# Shaping a minibinder for a DUF4365 protein

The target is a DUF4365 domain-containing protein from Pseudomonadota, possibly just one domain of it.

Target sequence: MAIALSTLNRESELSYAYLHAIASHAGVNCKISNRHDDNAGIDAILTGWEPFPNGGALTEVDIKVQLKATVKVPFDDGESLSYFLSGTQQYDALRRETHASPRILAVLFLPPNAEDWLEHSEEQLVLRKCAYWVSLRGAPATNNTAGVTVKIPKKQTFDGVGLMHLMASISRREIPAYPSLTDRVSHDA

Its binding site combines exposed strands, bearing F84, T149 and K151, with loops that present K72, F75 and P112. The starting binder has 65 residues and meets the site with a helix and four strands.

Starting sequence: ESLAEKIIKAIEYLESSEDKEAPPLVQYPIKDINGKEKFLNYLLKKRNGKLEIEVFVSDVVDASQ

In silico complex, binder last:
């Protein structure tokens, strides 16, 4: 017996729609991961091809995306938005430096009320509000088993221009990474 | 906006909706005894018609710098 999608499933599906729309408009292929890739914590794979703005030697670039949607209101300190990433498994997968392809976390922030998620007219289709991305590659381990709160830079909106610049960086072999604190990195060595 | 004001808004949201949606999470920045940033988290739920608040602390991973 079939039933309507739950609210949580609808939130998730809208995040895939956001990703597809941005990627397609930028000329980037968006492939939703099958169950085997999903077991590895990859929800989507983005593939771009030259030319890239100020591109490097790589002519084809992949980005693996862990995708989240939330109706929870983030803590906003003016520079970043908070997202609570529960458990440690996803965090540890995102911070690994040993993956061949770059991985990013992308979070779509939806309005609290479902009726505000999507607005349609003959002129436009609007999906509210915005997704943001971050790389946690090289981020420190955590002792906290409940999870971690990731502060995601507001300047890293998931949009077509940003995606092409990210792919251009990767084409130059500049892998997106967690920003290191100079003192912390120095002392941990 | 104070932590109390944020919690009051979350309660009003939870009571004004059908409450079948995801429970509200209120996050408030704090520092531990060593000055390290943490978040105090309040997860608000309804259980048997009663408001319940789960409270826990999370580590912060700040990718803005």
């Amino acid at each position: 017996m079939a039933i309507a999608l739950s609210t949580l499933n609808r939130e998730s599906e809208l995040s895939y729609a956001y990703l597809h729309a941005i990627a397609s408009h930028a000329g980037v292929n968006c492939k939703i991961s099958n169950r085997h890739d999903d077991n590895a914590g990859i929800d989507a794979i983005l593939t771009g091809w030259e030319p890239f703005p100020n591109g490097g030697a790589l002519t084809e670039v992949d980005i693996k995306v862990q995708l989240k949607a939330t109706v929870k209101v983030p803590f906003d300190d003016g520079e970043s938005l908070s997202y609570f990433l529960s458990g440690t498994q996803q965090y540890d997968a995102l911070r690994r430096e040993t993956h061949a392809s770059p991985r990013i976390l992308a979070v779509l922030f939806l309005p609290p009320n479902a009726e505000d998620w999507l607005e349609h007219s003959e002129e436009q289709l609007v999906l509210r509000k915005c997704a943001y991305w971050v790389s946690l590659r090289g981020a420190p381990a955590t002792n906290n088993t409940a999870g971690v709160t990731v502060k995601i830079p507001k300047k890293q909106t998931f949009d077509g221009v940003g995606l092409m610049h990210l792919m251009a960086s990767i084409s130059r072999r500049e892998i997106p990474a967690y920003p290191s604190l100079t003192d912390r990195v120095s002392h941990d060595a | 906006e104070s932590l109390a004001e944020k919690i009051i808004k979350a309660i009003e949201y939870l009571e004004s909706s059908e409450d079948k949606e995801a429970p509200p999470l209120v996050q408030y920045p704090i520092k531990d005894i060593n000055g390290k940033e943490k978040f105090l988290n309040y997860l608000l739920k309804k259980r048997n018609g009663k408001l319940e608040i789960e409270v826990f602390v999370s580590d912060v991973v700040d990718a803005s710098q």

Computation, rather than measurement, supplies every structure here and every verdict on whether binding rises, falls or holds. Each round mutates the working design, the best so far, and is compared with it.

## Round 1

What do L25->I in strand 1 and D62->S in strand 4 do?

Result: The variant is inferior by the score. L25 rests against target K72 and F84, while D62 forms a salt bridge with target K151. The variant cannot be placed reliably, but losing that charge pairing is a plausible cost.

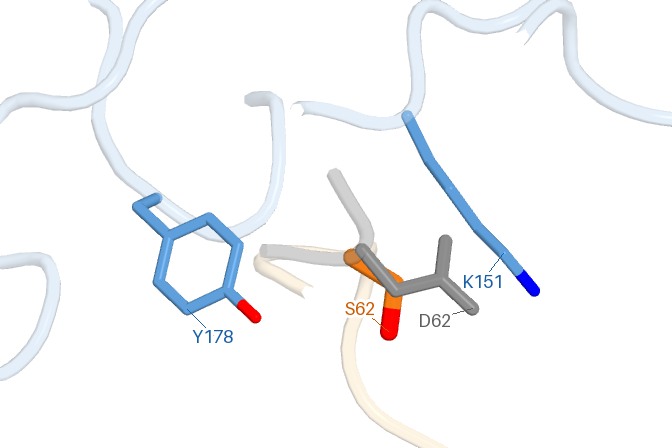
D62->S near target K151 and Y178, with the old side chain gray, the new one orange and target residues blue. Each close-up shows one of several predicted models, with close polar atoms joined by dashes; some don't hold up in repeat predictions, and the text doesn't count them.

## Round 2

How do S58->H in strand 3 and V61->N in strand 4 fare?

Result: By the score, they are inferior. S58 hydrogen-bonds to target T149, and V61 nestles among target Y91, V148 and Y178. The new contacts are uncertain, though histidine may crowd its spot and polar asparagine may suit hydrophobic neighbors poorly.

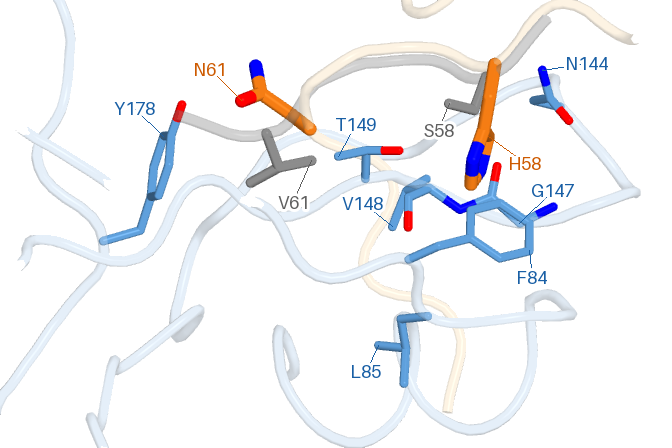
V61->N and S58->H, overlaid on the earlier pose, near target F84, V148, T149 and Y178.

## Round 3

What about E21->M in strand 1 with D62->E?

Result: This pair is inferior by the score. E21 lies against target T7, and no dependable model shows where methionine goes. Glutamate keeps the charge of D62, but its extra length might misalign the bridge to target K151.

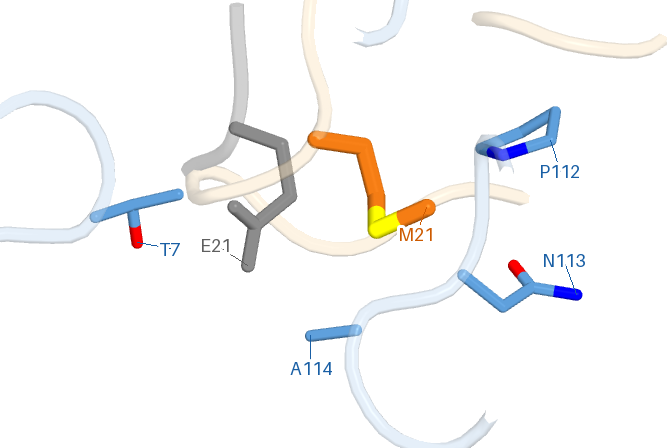
E21->M beside target T7, P112 and N113.

## Round 4

What follows from Y13->W in the helix and V60->D in strand 4?

Result: The score rates the variant inferior. Y13 touches target P112 and hydrogen-bonds to its backbone, while V60 leans on target K151. Either mutation could disturb that packing, but the new arrangement is unresolved.

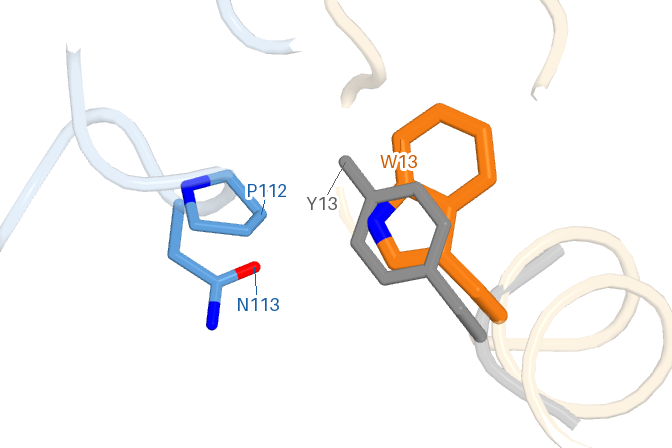
Y13->W, overlaid on the earlier pose, near target P112 and N113.

## Round 5

How does the binder take V57->A in strand 3 with V61->G?

Result: It is inferior by the score, and its placement is uncertain. V57 bonds to target N144 through its backbone, which alanine could also do. Glycine seems the likelier problem, since it removes the V61 side chain and may loosen a strand paired with target T149 and K151.

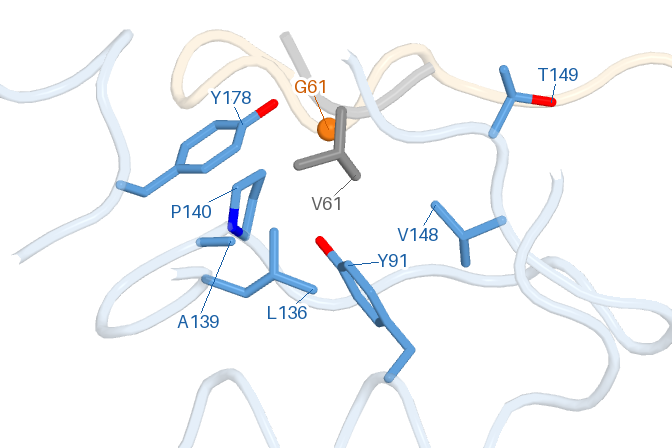
V61->G among target Y91, V148 and Y178.

## Round 6

What happens with P23->D, Q27->L and Y28->E, all in strand 1?

Result: The trio proves inferior by the score. P23 and Y28 make little or no contact, but Q27 hydrogen-bonds to target S82 and T149. Leucine's side chain cannot, a possible explanation in the absence of a trustworthy structure.

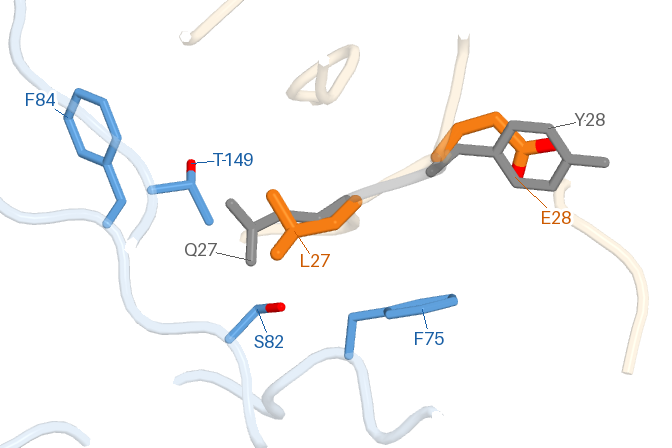
Q27->L and Y28->E near target F75, S82 and T149.

## Round 7

What do K6->R in the helix and F39->M in strand 2 bring?

Result: The variant is superior by the score and becomes the working design. Where K6 only grazes target F75, R6 settles against it, perhaps because arginine's flat end suits an aromatic ring. M39 keeps the contact with target T149 but gives up those with F75, S82 and K151. Elsewhere, D59 gains a backbone hydrogen bond to target N144, and Q27 loses its bond to target S82. Neither mutation can claim the credit alone.

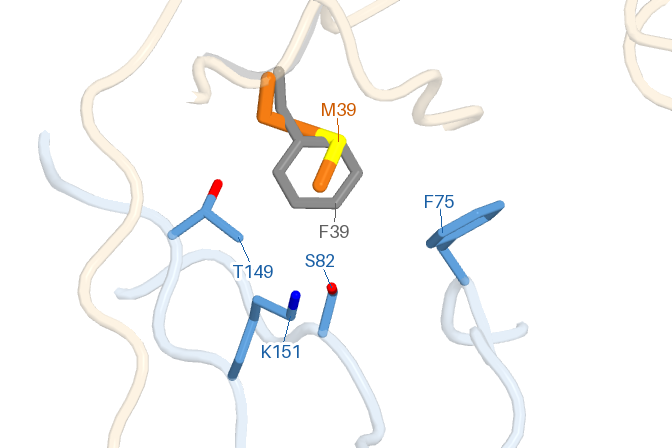
F39->M beside target F75, S82, T149 and K151.

## Round 8

How does R6->H combine with F56->Y and S58->D in strand 3?

Result: The combination is far inferior by the score. R6 contacts target F75, and both F56 and S58 contact target F84. No reliable complex emerges, but added polarity beside that ring may be unwelcome.

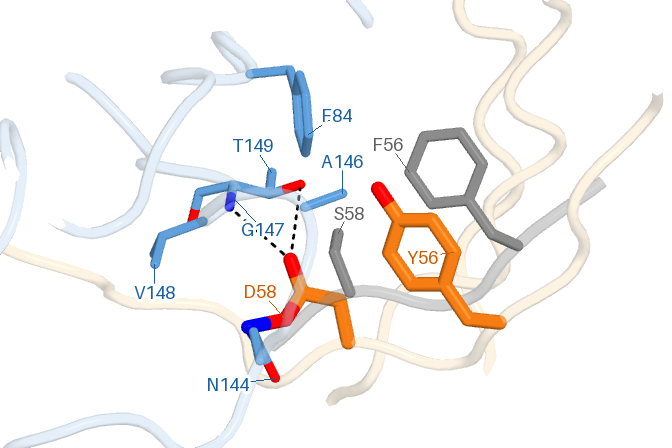
S58->D and F56->Y near target F84 and T149.

## Round 9

What about D19->S in a loop, plus P23->Y and L25->W?

Result: By the score, this set is inferior. S19 brushes target P112 instead of T7, Y23 makes fuller contact with target K72, and W25 keeps leucine's partners. However, hydrogen bonds from Y13 to target P112 and from Q27 to target T149 disappear, which may outweigh the added packing.

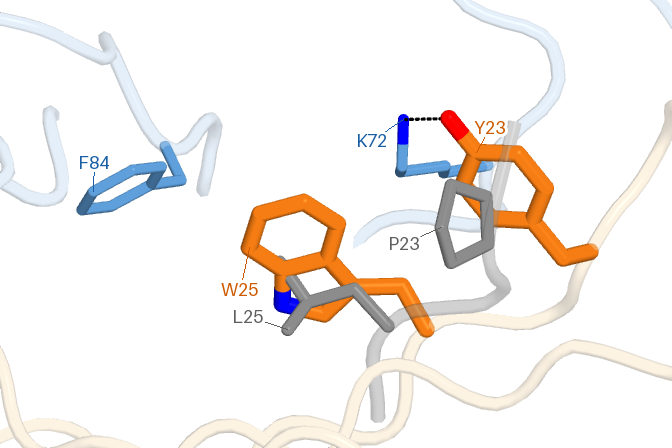
L25->W and P23->Y beside target K72 and F84.

## Round 10

Where do S2->T near the N-terminus, P24->M in strand 1 and F56->N lead?

Result: They give a design far inferior by the score, with no credible placement. Of the original residues, only F56 steadily touches the target, so suspicion falls on losing its aromatic contact with target F84.

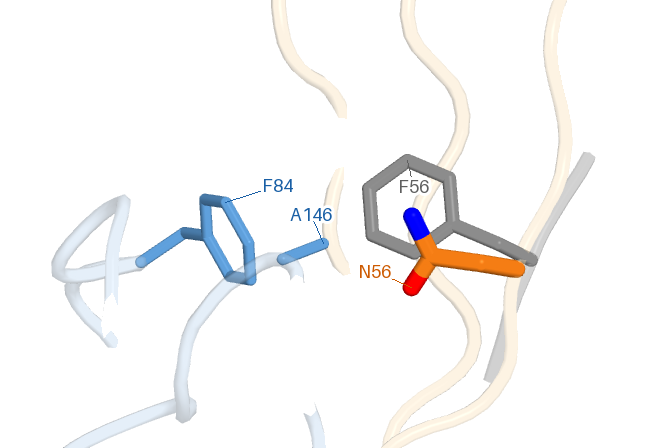
F56->N, overlaid on the earlier pose, near target F84 and A146.

## Round 11

How do Y13->Q and, in strand 2, E37->Y perform?

Result: The score marks them inferior. Y13 covers target P112, and E37 forms a salt bridge with target K151. The new geometry is unclear, but a less hydrophobic side chain at 13 and a lost charge at 37 could both matter.

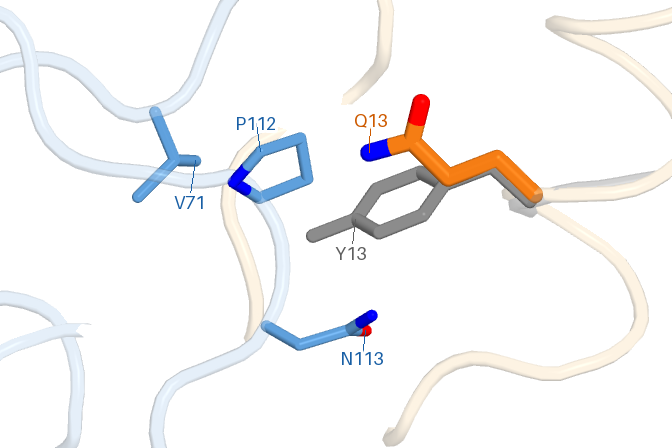
Y13->Q near target V71, P112 and N113.

## Round 12

What comes of R6->K, A22->I in strand 1 and M39->F?

Result: The variant is inferior by the score and cannot be positioned with confidence. It undoes round 7, replacing the residues that rest on target F75 and T149. A22 only skims target L8 and K72, and branched isoleucine may fit awkwardly there.

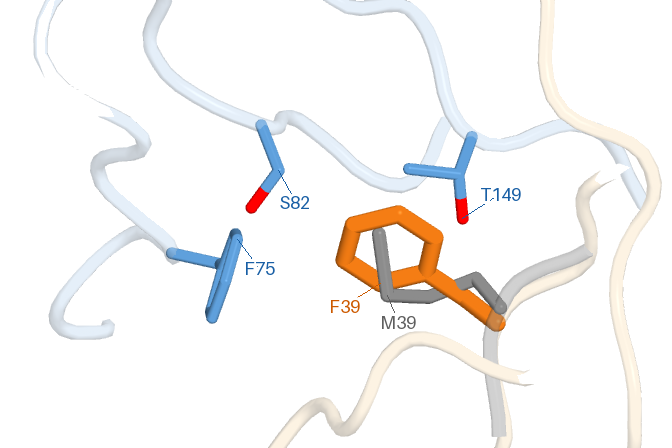
M39->F beside target F75, S82 and T149.

## Round 13

What happens with A22->Y and Y28->W?

Result: Superior by the score, both mutations join the working design. Y22 reaches much farther than alanine, contacting target T7, L8, E11, V71 and W117 and hydrogen-bonding to E11 and the backbones of T7 and L8. W28 meets target F75, where Y28 has no steady contact. Together, these gains presumably outweigh the loss of the Q27 bond to target T149.

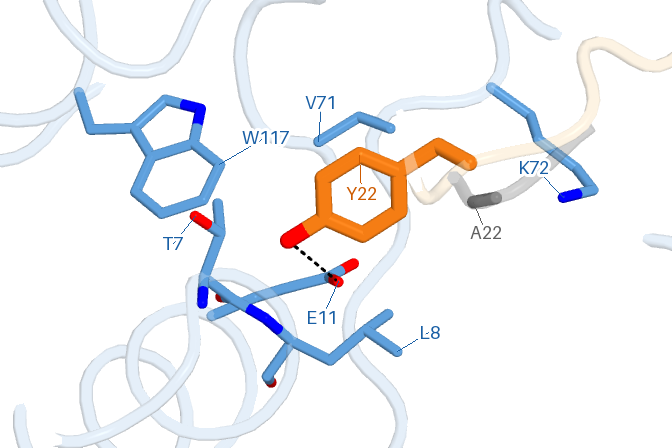
A22->Y among target T7, L8, E11, V71 and W117.

## Round 14

How do S58->N and V61->L fare?

Result: They are far inferior by the score. S58 sits against target F84 and T149, and V61 against target Y91, V148 and Y178. Both replacements are chemically similar but larger, hinting at limited room, although the model is too uncertain to show it.

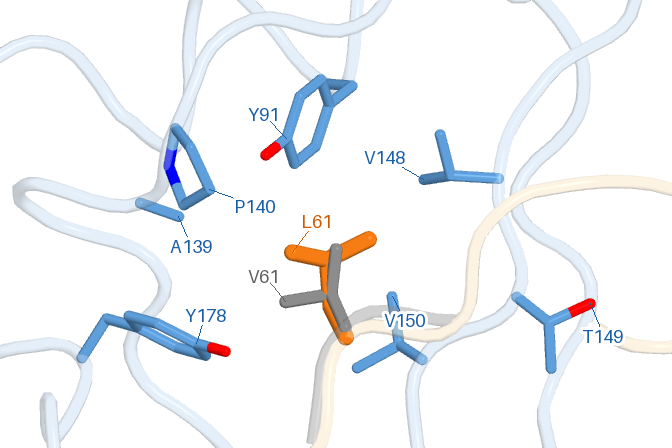
V61->L among target Y91, V148, V150 and Y178.

## Round 15

What do Y13->L, P23->E and P24->Q do together?

Result: The variant is far superior by the score and becomes the working design. E23 trades a backbone hydrogen bond to target K72 for a salt bridge. Q24, replacing a proline with no steady contact, lies against that lysine and bonds to the backbones of target V71 and V73. L13 still touches target P112 but loses the hydrogen bond, which Y22 takes over as it withdraws from target T7 and stops packing against L8. Q27 regains its bond to target T149. This richer polar network may explain the gain, though no mutation is isolated.

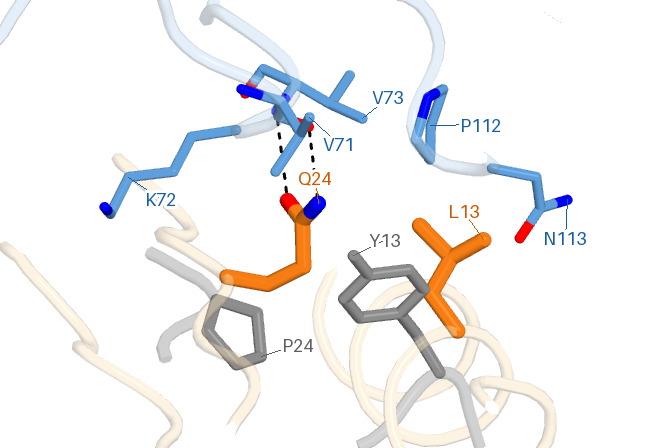
Y13->L and P24->Q near target V71, K72, V73 and P112.

## Round 16

What about I33->E in a loop with S58->E?

Result: The pair is inferior by the score and is dropped. Position 33 makes no steady contact either way. E58 still touches target F84 and adds T145, but loses serine's hydrogen bond to target T149. That loss may matter more than the bond Q27 recovers with target S82.

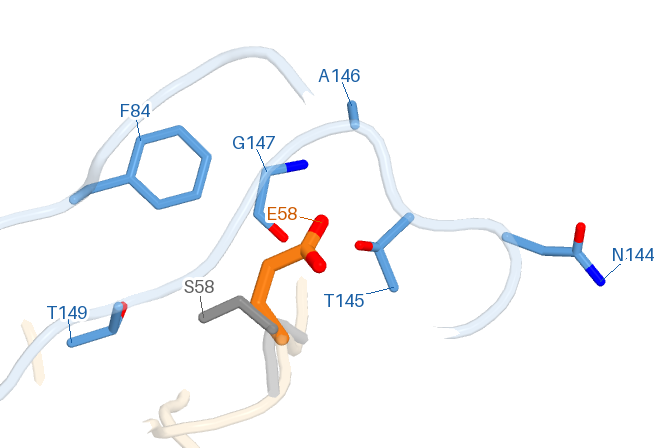
S58->E near target F84, T145 and T149.

## What this target wants

The best design comes from round 15 and carries K6->R, Y13->L, A22->Y, P23->E, P24->Q, Y28->W and F39->M. It is far superior to the start by the score, and its interface is confidently predicted.

Final sequence: ESLAERIIKAIELLESSEDKEYEQLVQWPIKDINGKEKMLNYLLKKRNGKLEIEVFVSDVVDASQ

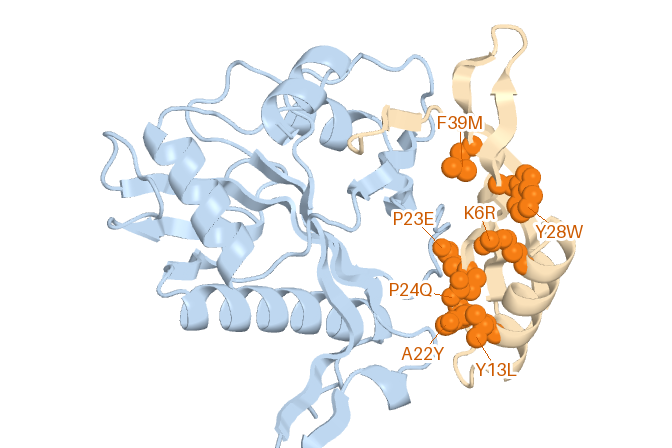
The final complex, with the target pale blue, the binder pale orange and side chains that differ from the start as orange spheres.

The predictions favor a binder whose backbone at 59, 61 and 63 pairs with target T149 and K151. Around that anchor, they favor valine at 61 among hydrophobic neighbors, a small hydrogen-bonding serine at 58 and phenylalanine at 56 against target F84. Acidic side chains meet the lysines: E37 and D62 for target K151, and E23 for target K72.

Along the target's loops, the favored design sets R6 and W28 against target F75 and L13 against target P112, while Y22 and Q24 offer hydrogen bonds to the target backbone.

The predictions suggest avoiding resized side chains at 58 and 61, added polarity at 56, and lost charge at 37 or 62. Since every round combines mutations, these single-position preferences remain inferences.